Designing a minibinder against the regulator FarR

The target is FarR, a fatty acid efflux pump transcriptional regulator from Lactobacillales.

Target sequence: MENSLDLRIQKTYEALINALLELLTEKTLDKLTVNELCEKARIRRPTFYKHFNDKYDFFNFTVKSLQEHYIAKVEEETDDKHPVRYFTTLFQTMLDAIDEYQKVLLPLQIDNTSFFIFETADEQLNQQLEKQLRHFYDMGYQLPTNVDFSLQVLLGAFRQANFWWLKNQKTVSKKNATDEMKKILQWFFGME

Starting binder sequence: MTLAEKIEKIAKAAVEFFELAVKRTKERKGEVTPEDYLENLAKALKTYGYALEMLEAYEINKQ

All structures and binding outcomes here are computer predictions, not measurements.

The first design makes the mutation F17Y in the binder's first helix, where F17 lies against target residues F115, F116 and E119. The predicted effect on binding is neutral. The tyrosine keeps those neighbors and adds a hydrogen bond to E119. A new hydrogen bond often gains little because both partners must give up water to form it, which may be the case here. The starting binder remains the parent sequence, the best so far and the one that receives the next mutation.

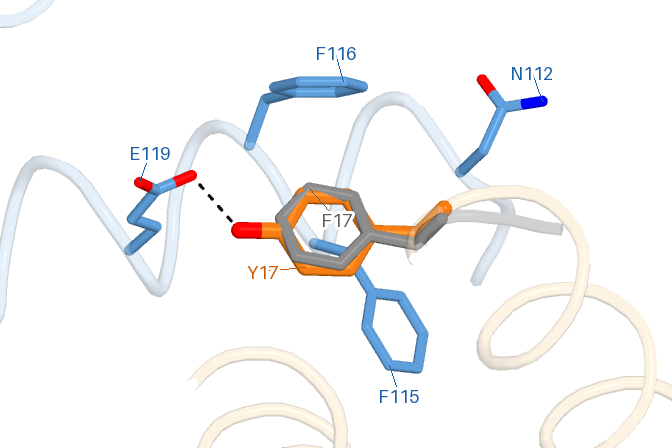
F17Y beside target F115, F116 and E119, with the old side chain in gray, the new one in orange and the target's residues in blue. Each close-up shows one of several predicted models, with close polar atoms joined by dashes; the text counts only contacts that most of the models share.

In the second helix, A57Y replaces an alanine that touches target L166 and K167. The model expects binding to fall. The tyrosine also reaches target F163, but farther along the helix binder Y50 loses its hydrogen bond and packing with target D122, and binder T47 leaves target E119. The large ring probably shifts the helix, and the alanine is kept.

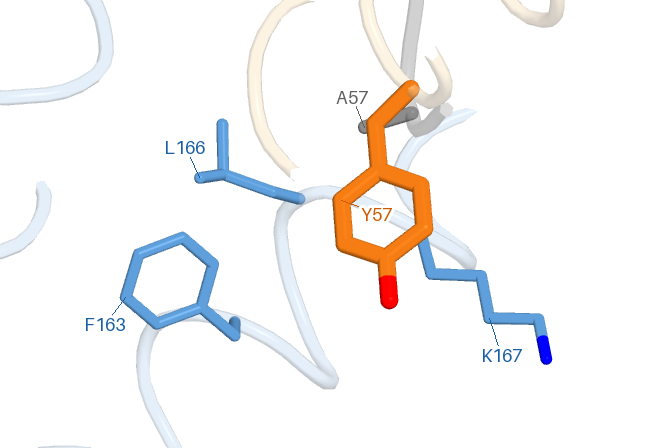
A57Y with target F163, L166 and K167.

Next comes E16Q+E53Y. Binder E16 only grazes target N112, whereas E53 rests on target F163 and forms a salt bridge with K167. Engineered into the parent sequence, the pair loosens predicted binding. Q16 stays marginal, Y53 keeps F163 but gives up the salt bridge, and binder M54 loses touch with F163. The missing charge pair is a plausible cause, though neither mutation is tested alone.

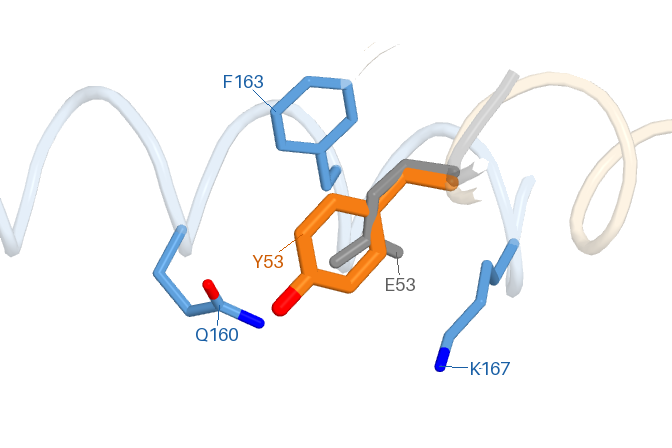
E53Y with target Q160, F163 and K167.

A51I enlarges a binder alanine that sits against the rings of target F115 and F118. The computed effect on binding is detrimental. The isoleucine adds contact with target S114, but binder E53 loses its salt bridge, and binder T47 and M54 part from target E119 and L106, respectively. As at position 57, extra bulk seems to unsettle the helix beyond the site itself.

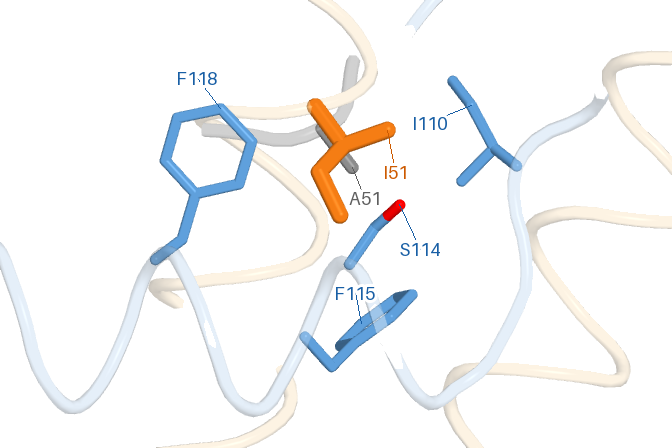
A51I among target I110, S114, F115 and F118.

F17M+K43D changes both helices near target E119. Binder F17 touches that glutamate along with F115 and F116, and binder K43 makes salt bridges to it and to target E123. The model expects binding to fall sharply, and it cannot place the binder with confidence. An aspartate facing two glutamates should be repelled, and methionine lacks the flat ring of phenylalanine, so either change could be responsible.

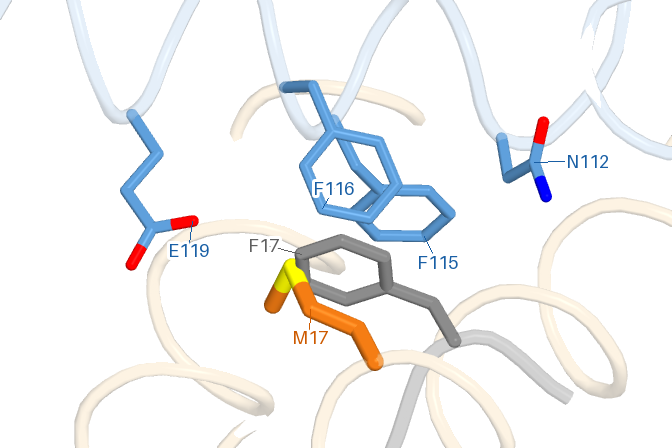
The site of F17M, with target N112, F115, F116 and E119.

In R24K+M54F, the binder's arginine pairs with target D54 and leans on target Y56, while its methionine occupies a hydrophobic pocket formed by target I98, Y101, L106, F118, F163 and L166. Added to the parent sequence, these mutations preserve modelled binding. K24 keeps the salt bridge but loses Y56, and F54 meets the same pocket residues as the methionine. Both changes may be harmless, or a gain may cancel a loss. The pair is not carried forward.

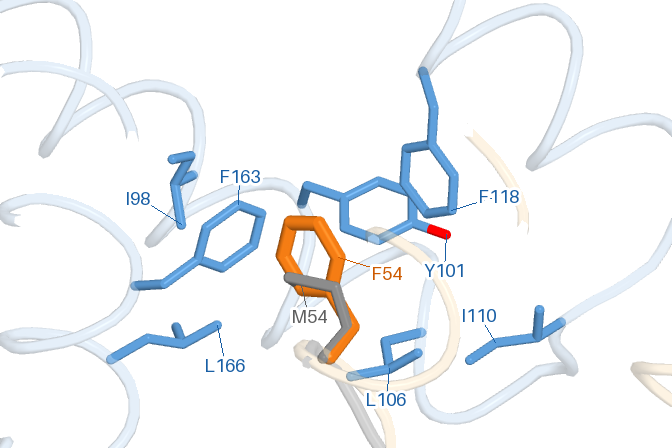
M54F among target I98, Y101, L106, F118, F163 and L166.

A14N puts a polar amide on the first helix, where the alanine touches target F115. The predicted effect on binding is favorable. The asparagine still touches F115, while binder I10 and Y48 lose contact with that ring and binder Y58 leaves target L106. These contacts do not explain the gain. A14N becomes part of the parent sequence.

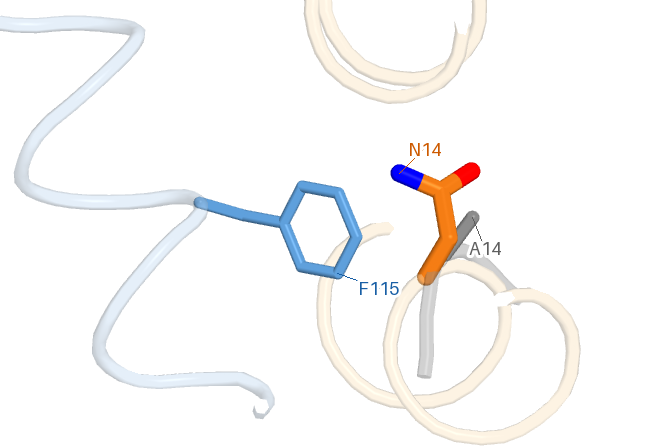
A14N beside target F115.

N61L alters the end of the second helix, where the asparagine hydrogen-bonds to the backbone of target L166, lies against Q169 and K170, and has a backbone hydrogen bond with K170. For this mutation the model expects a steep drop in binding, and no reliable arrangement of the complex emerges. Leucine is similar in size but its side chain cannot form hydrogen bonds, which suggests that the amide anchors this end of the binder.

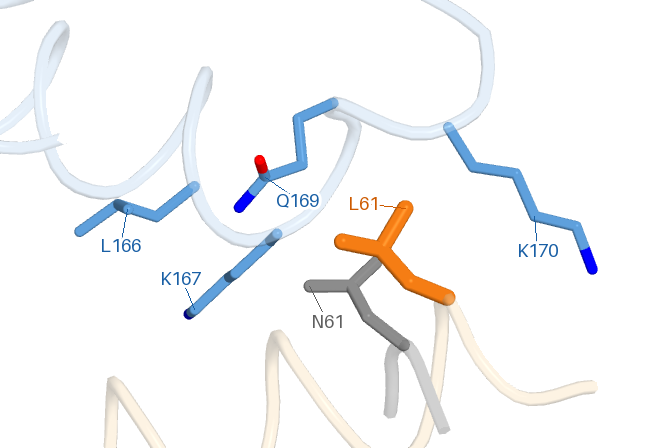
The site of N61L, with target L166, K167, Q169 and K170.

E16R+E53D returns to two binder glutamates. In the current parent sequence, E16 sits near the like charge of target D30, and E53 still contacts target F163 and K167. Together the mutations weaken predicted binding. R16 gains a salt bridge to D30, but D53, although it stays on F163, loses the one to K167. Aspartate is probably too short to reach. Both designs that replace E53 break this bridge and fare worse, hinting that length matters as well as charge, although both also change position 16.

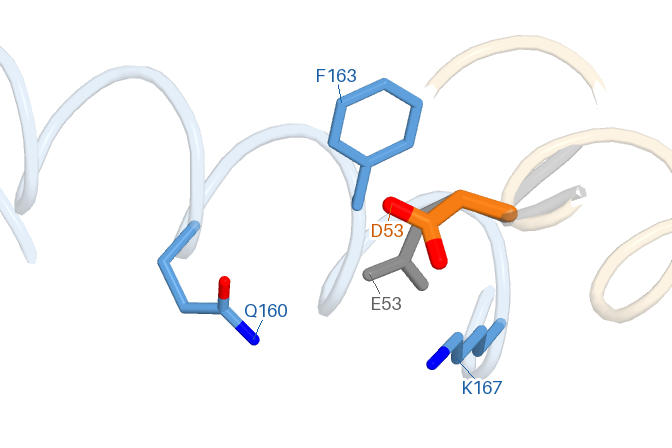
E53D with target Q160, F163 and K167.

T47F+M54F puts two rings on the second helix. Binder T47 touches target F118 and E119, and M54 sits in the hydrophobic pocket. The effect on computed binding is favorable. F47 keeps the threonine's neighbors and extends to target F115 and D122, while F54 gains target F163 and loses L106. Broader hydrophobic cover is a likely reason. Since M54F appeared earlier in a neutral pair, it is tempting to credit T47F, but no design isolates it. Both mutations join A14N in the parent sequence.

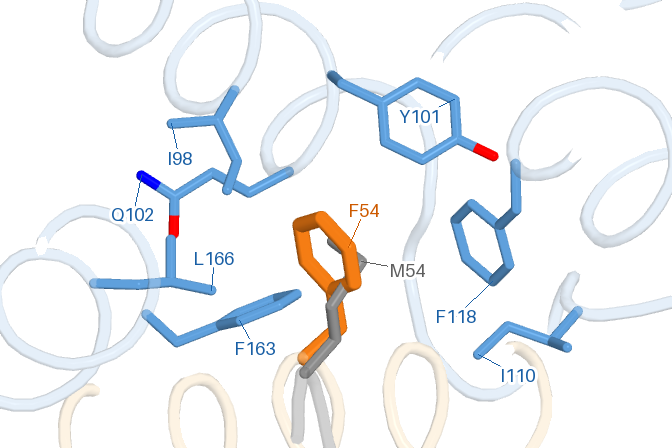
M54F among target I98, Y101, F118, F163 and L166.

F47L then replaces the new binder ring that spans target F115, F118, E119 and D122. The model expects binding to hold. Leucine loses D122 but keeps the others, and binder K43 regains its salt bridge with target E123. A sizable hydrophobic side chain appears to be enough here, aromatic or not. The parent sequence retains F47.

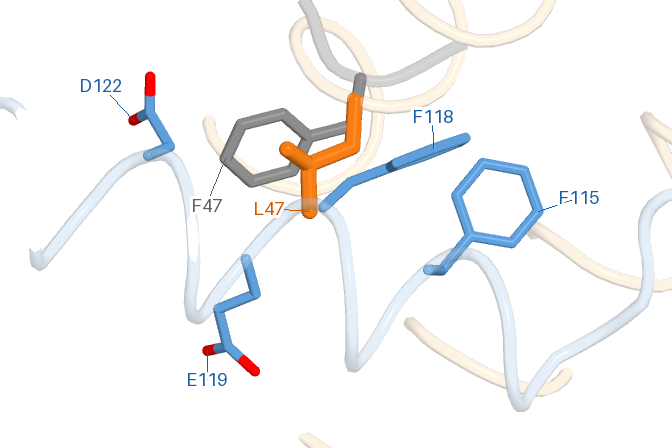
F47L with target F115, F118, E119 and D122.

N14A+L20I restores the original alanine beside target F115 and swaps a binder leucine, now touching only target F116, for its isomer. Engineered into the parent sequence, the pair tightens predicted binding. I20 reaches target D30 and Y56 as well as F116. A14 stays on F115, binder Y48 returns to that ring, and binder Q63 gains a backbone hydrogen bond with target K170. Isoleucine branches closer to the backbone and may fit this surface better. Both mutations are carried forward.

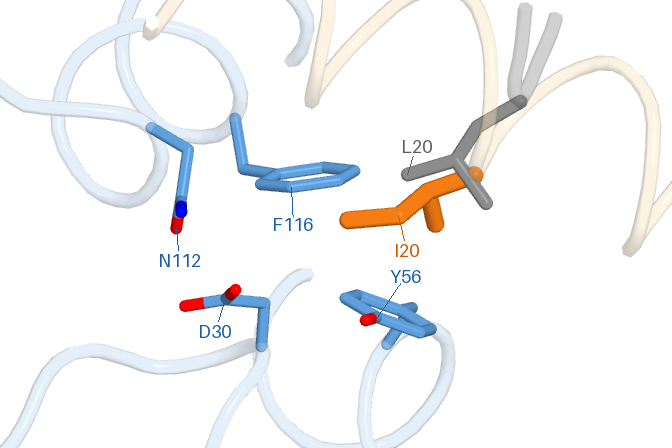
L20I with target D30, Y56, N112 and F116.

F17Y is now tried in this newer background, where binder F17 still lies against target F115, F116 and E119. The predicted effect is again neutral. The hydroxyl bonds to E119 as before, while binder K43 loses its salt bridge to that residue and binder Q63 loses its bond to target K170. One polar interaction may simply be replacing others, and F17 stays.

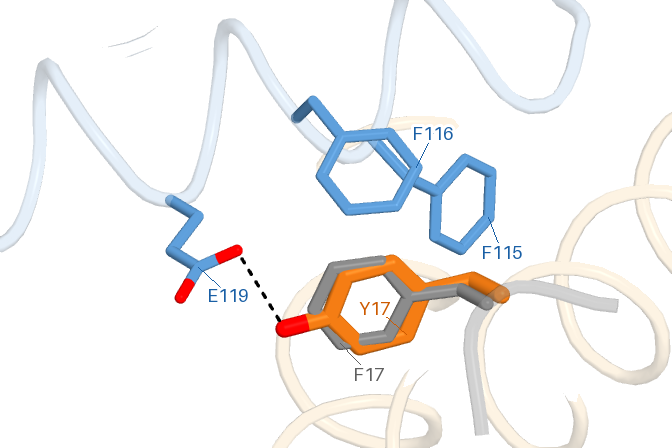
F17Y with target F115, F116 and E119.

A14N also returns, replacing the binder alanine next to target F115. This time the model expects binding to stay about level. N14 touches F115 and binder Y48 again loses it, and the parent sequence keeps A14. A mutation that helps in one background can thus do nothing in another. Because the two residues perform alike when I20 is present, L20I probably supplied the gain in N14A+L20I.

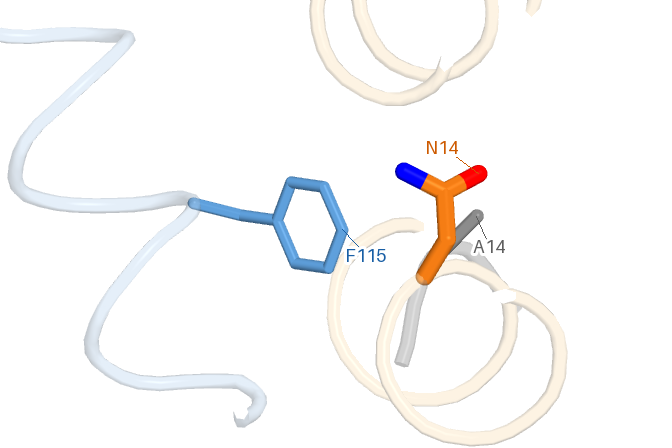
A14N next to target F115.

Y50K replaces a binder tyrosine that nestles among target F118, D122, R159 and F163 and hydrogen-bonds to D122 and R159. Placed in the parent sequence, the mutation loosens modelled binding. Lysine retains only F118 and F163, forming no salt bridge with D122, and binder E53 and Q63 lose their polar links to the target. The site seems to suit tyrosine's combination of a ring for the phenylalanines and a hydroxyl for the charged pair, whereas a positive charge may be repelled by R159.

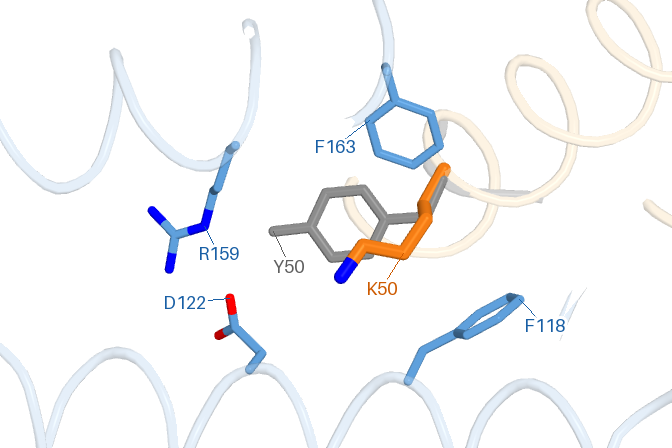
Y50K with target F118, D122, R159 and F163.

I20Q+F47D makes two hydrophobic binder positions polar. I20 touches target D30, Y56 and F116, and F47 covers target F115, F118, E119 and D122. The predicted effect on binding is strongly detrimental. Q20 only brushes target N112 and F116, and binder R24 loses both target D54 and Y56. D47 keeps most of the ring's neighbors but brings a negative charge close to E119. Lost packing and repulsion may both contribute, and a new salt bridge from binder K46 to E119 does not make up for them.

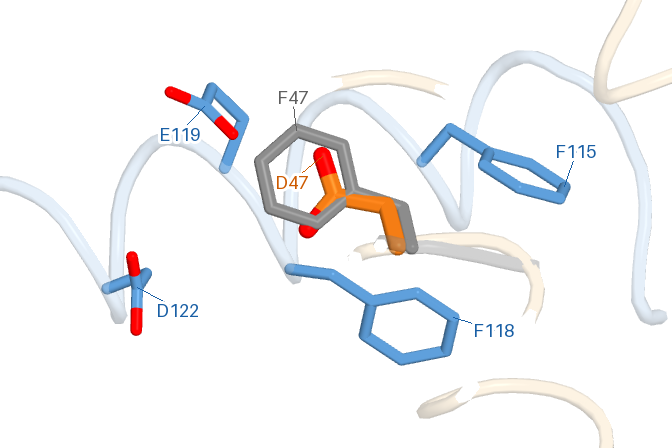
F47D with target F115, F118, E119 and D122.

A51P introduces proline within the second helix, where the alanine now touches target I110 and F115. The model expects binding to fall a long way, and it finds no trustworthy placement for the binder. Proline lacks the backbone hydrogen that a helix needs, so it probably distorts the segment carrying much of the interface. Taken with A51I, this suggests that the position needs a residue both small and comfortable in a helix.

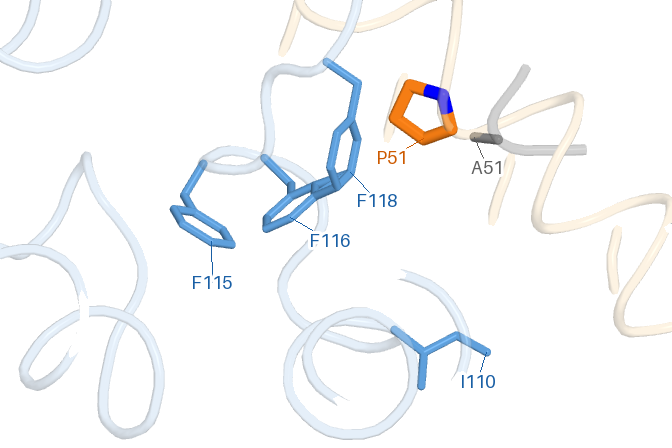
The site of A51P, with target I110, F115, F116 and F118.

The best design overall is the one produced by N14A+L20I, which differs from the start by L20I+T47F+M54F. Its predicted binding is far better than that of the starting binder, and its interface is modelled with confidence.

Final binder sequence: MTLAEKIEKIAKAAVEFFEIAVKRTKERKGEVTPEDYLENLAKALKFYGYALEFLEAYEINKQ

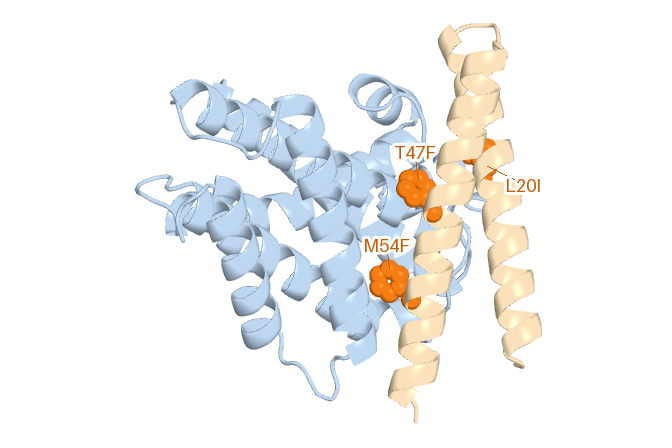
The whole final complex, with the target in pale blue, the binder in pale orange and the side chains changed by L20I+T47F+M54F as orange spheres.

For this target, the predictions favor well-fitted hydrophobic cover of its F115, F116 and F118 and of the pocket lined by its I98, Y101, F163 and L166. On the binder, that means phenylalanine or tyrosine at 17, isoleucine at 20, phenylalanine or leucine at 47, and a large hydrophobic residue at 54, phenylalanine in the best design. Binder positions 51 and 57 do best as alanine among the residues tried, while position 14 accepts alanine or asparagine.

Around that core, the predictions favor keeping binder Y50 for target D122 and R159, and binder N61 for the backbone of target L166. Binder E53 opposite target K167 and binder K43 opposite target E119 also look worth keeping, though that evidence comes from paired mutations. The changes they disfavor are acidic residues facing target E119, bulk at the two close-fitting alanines, proline within the second helix, and side chains that give up the hydrogen bonds at binder positions 50 and 61.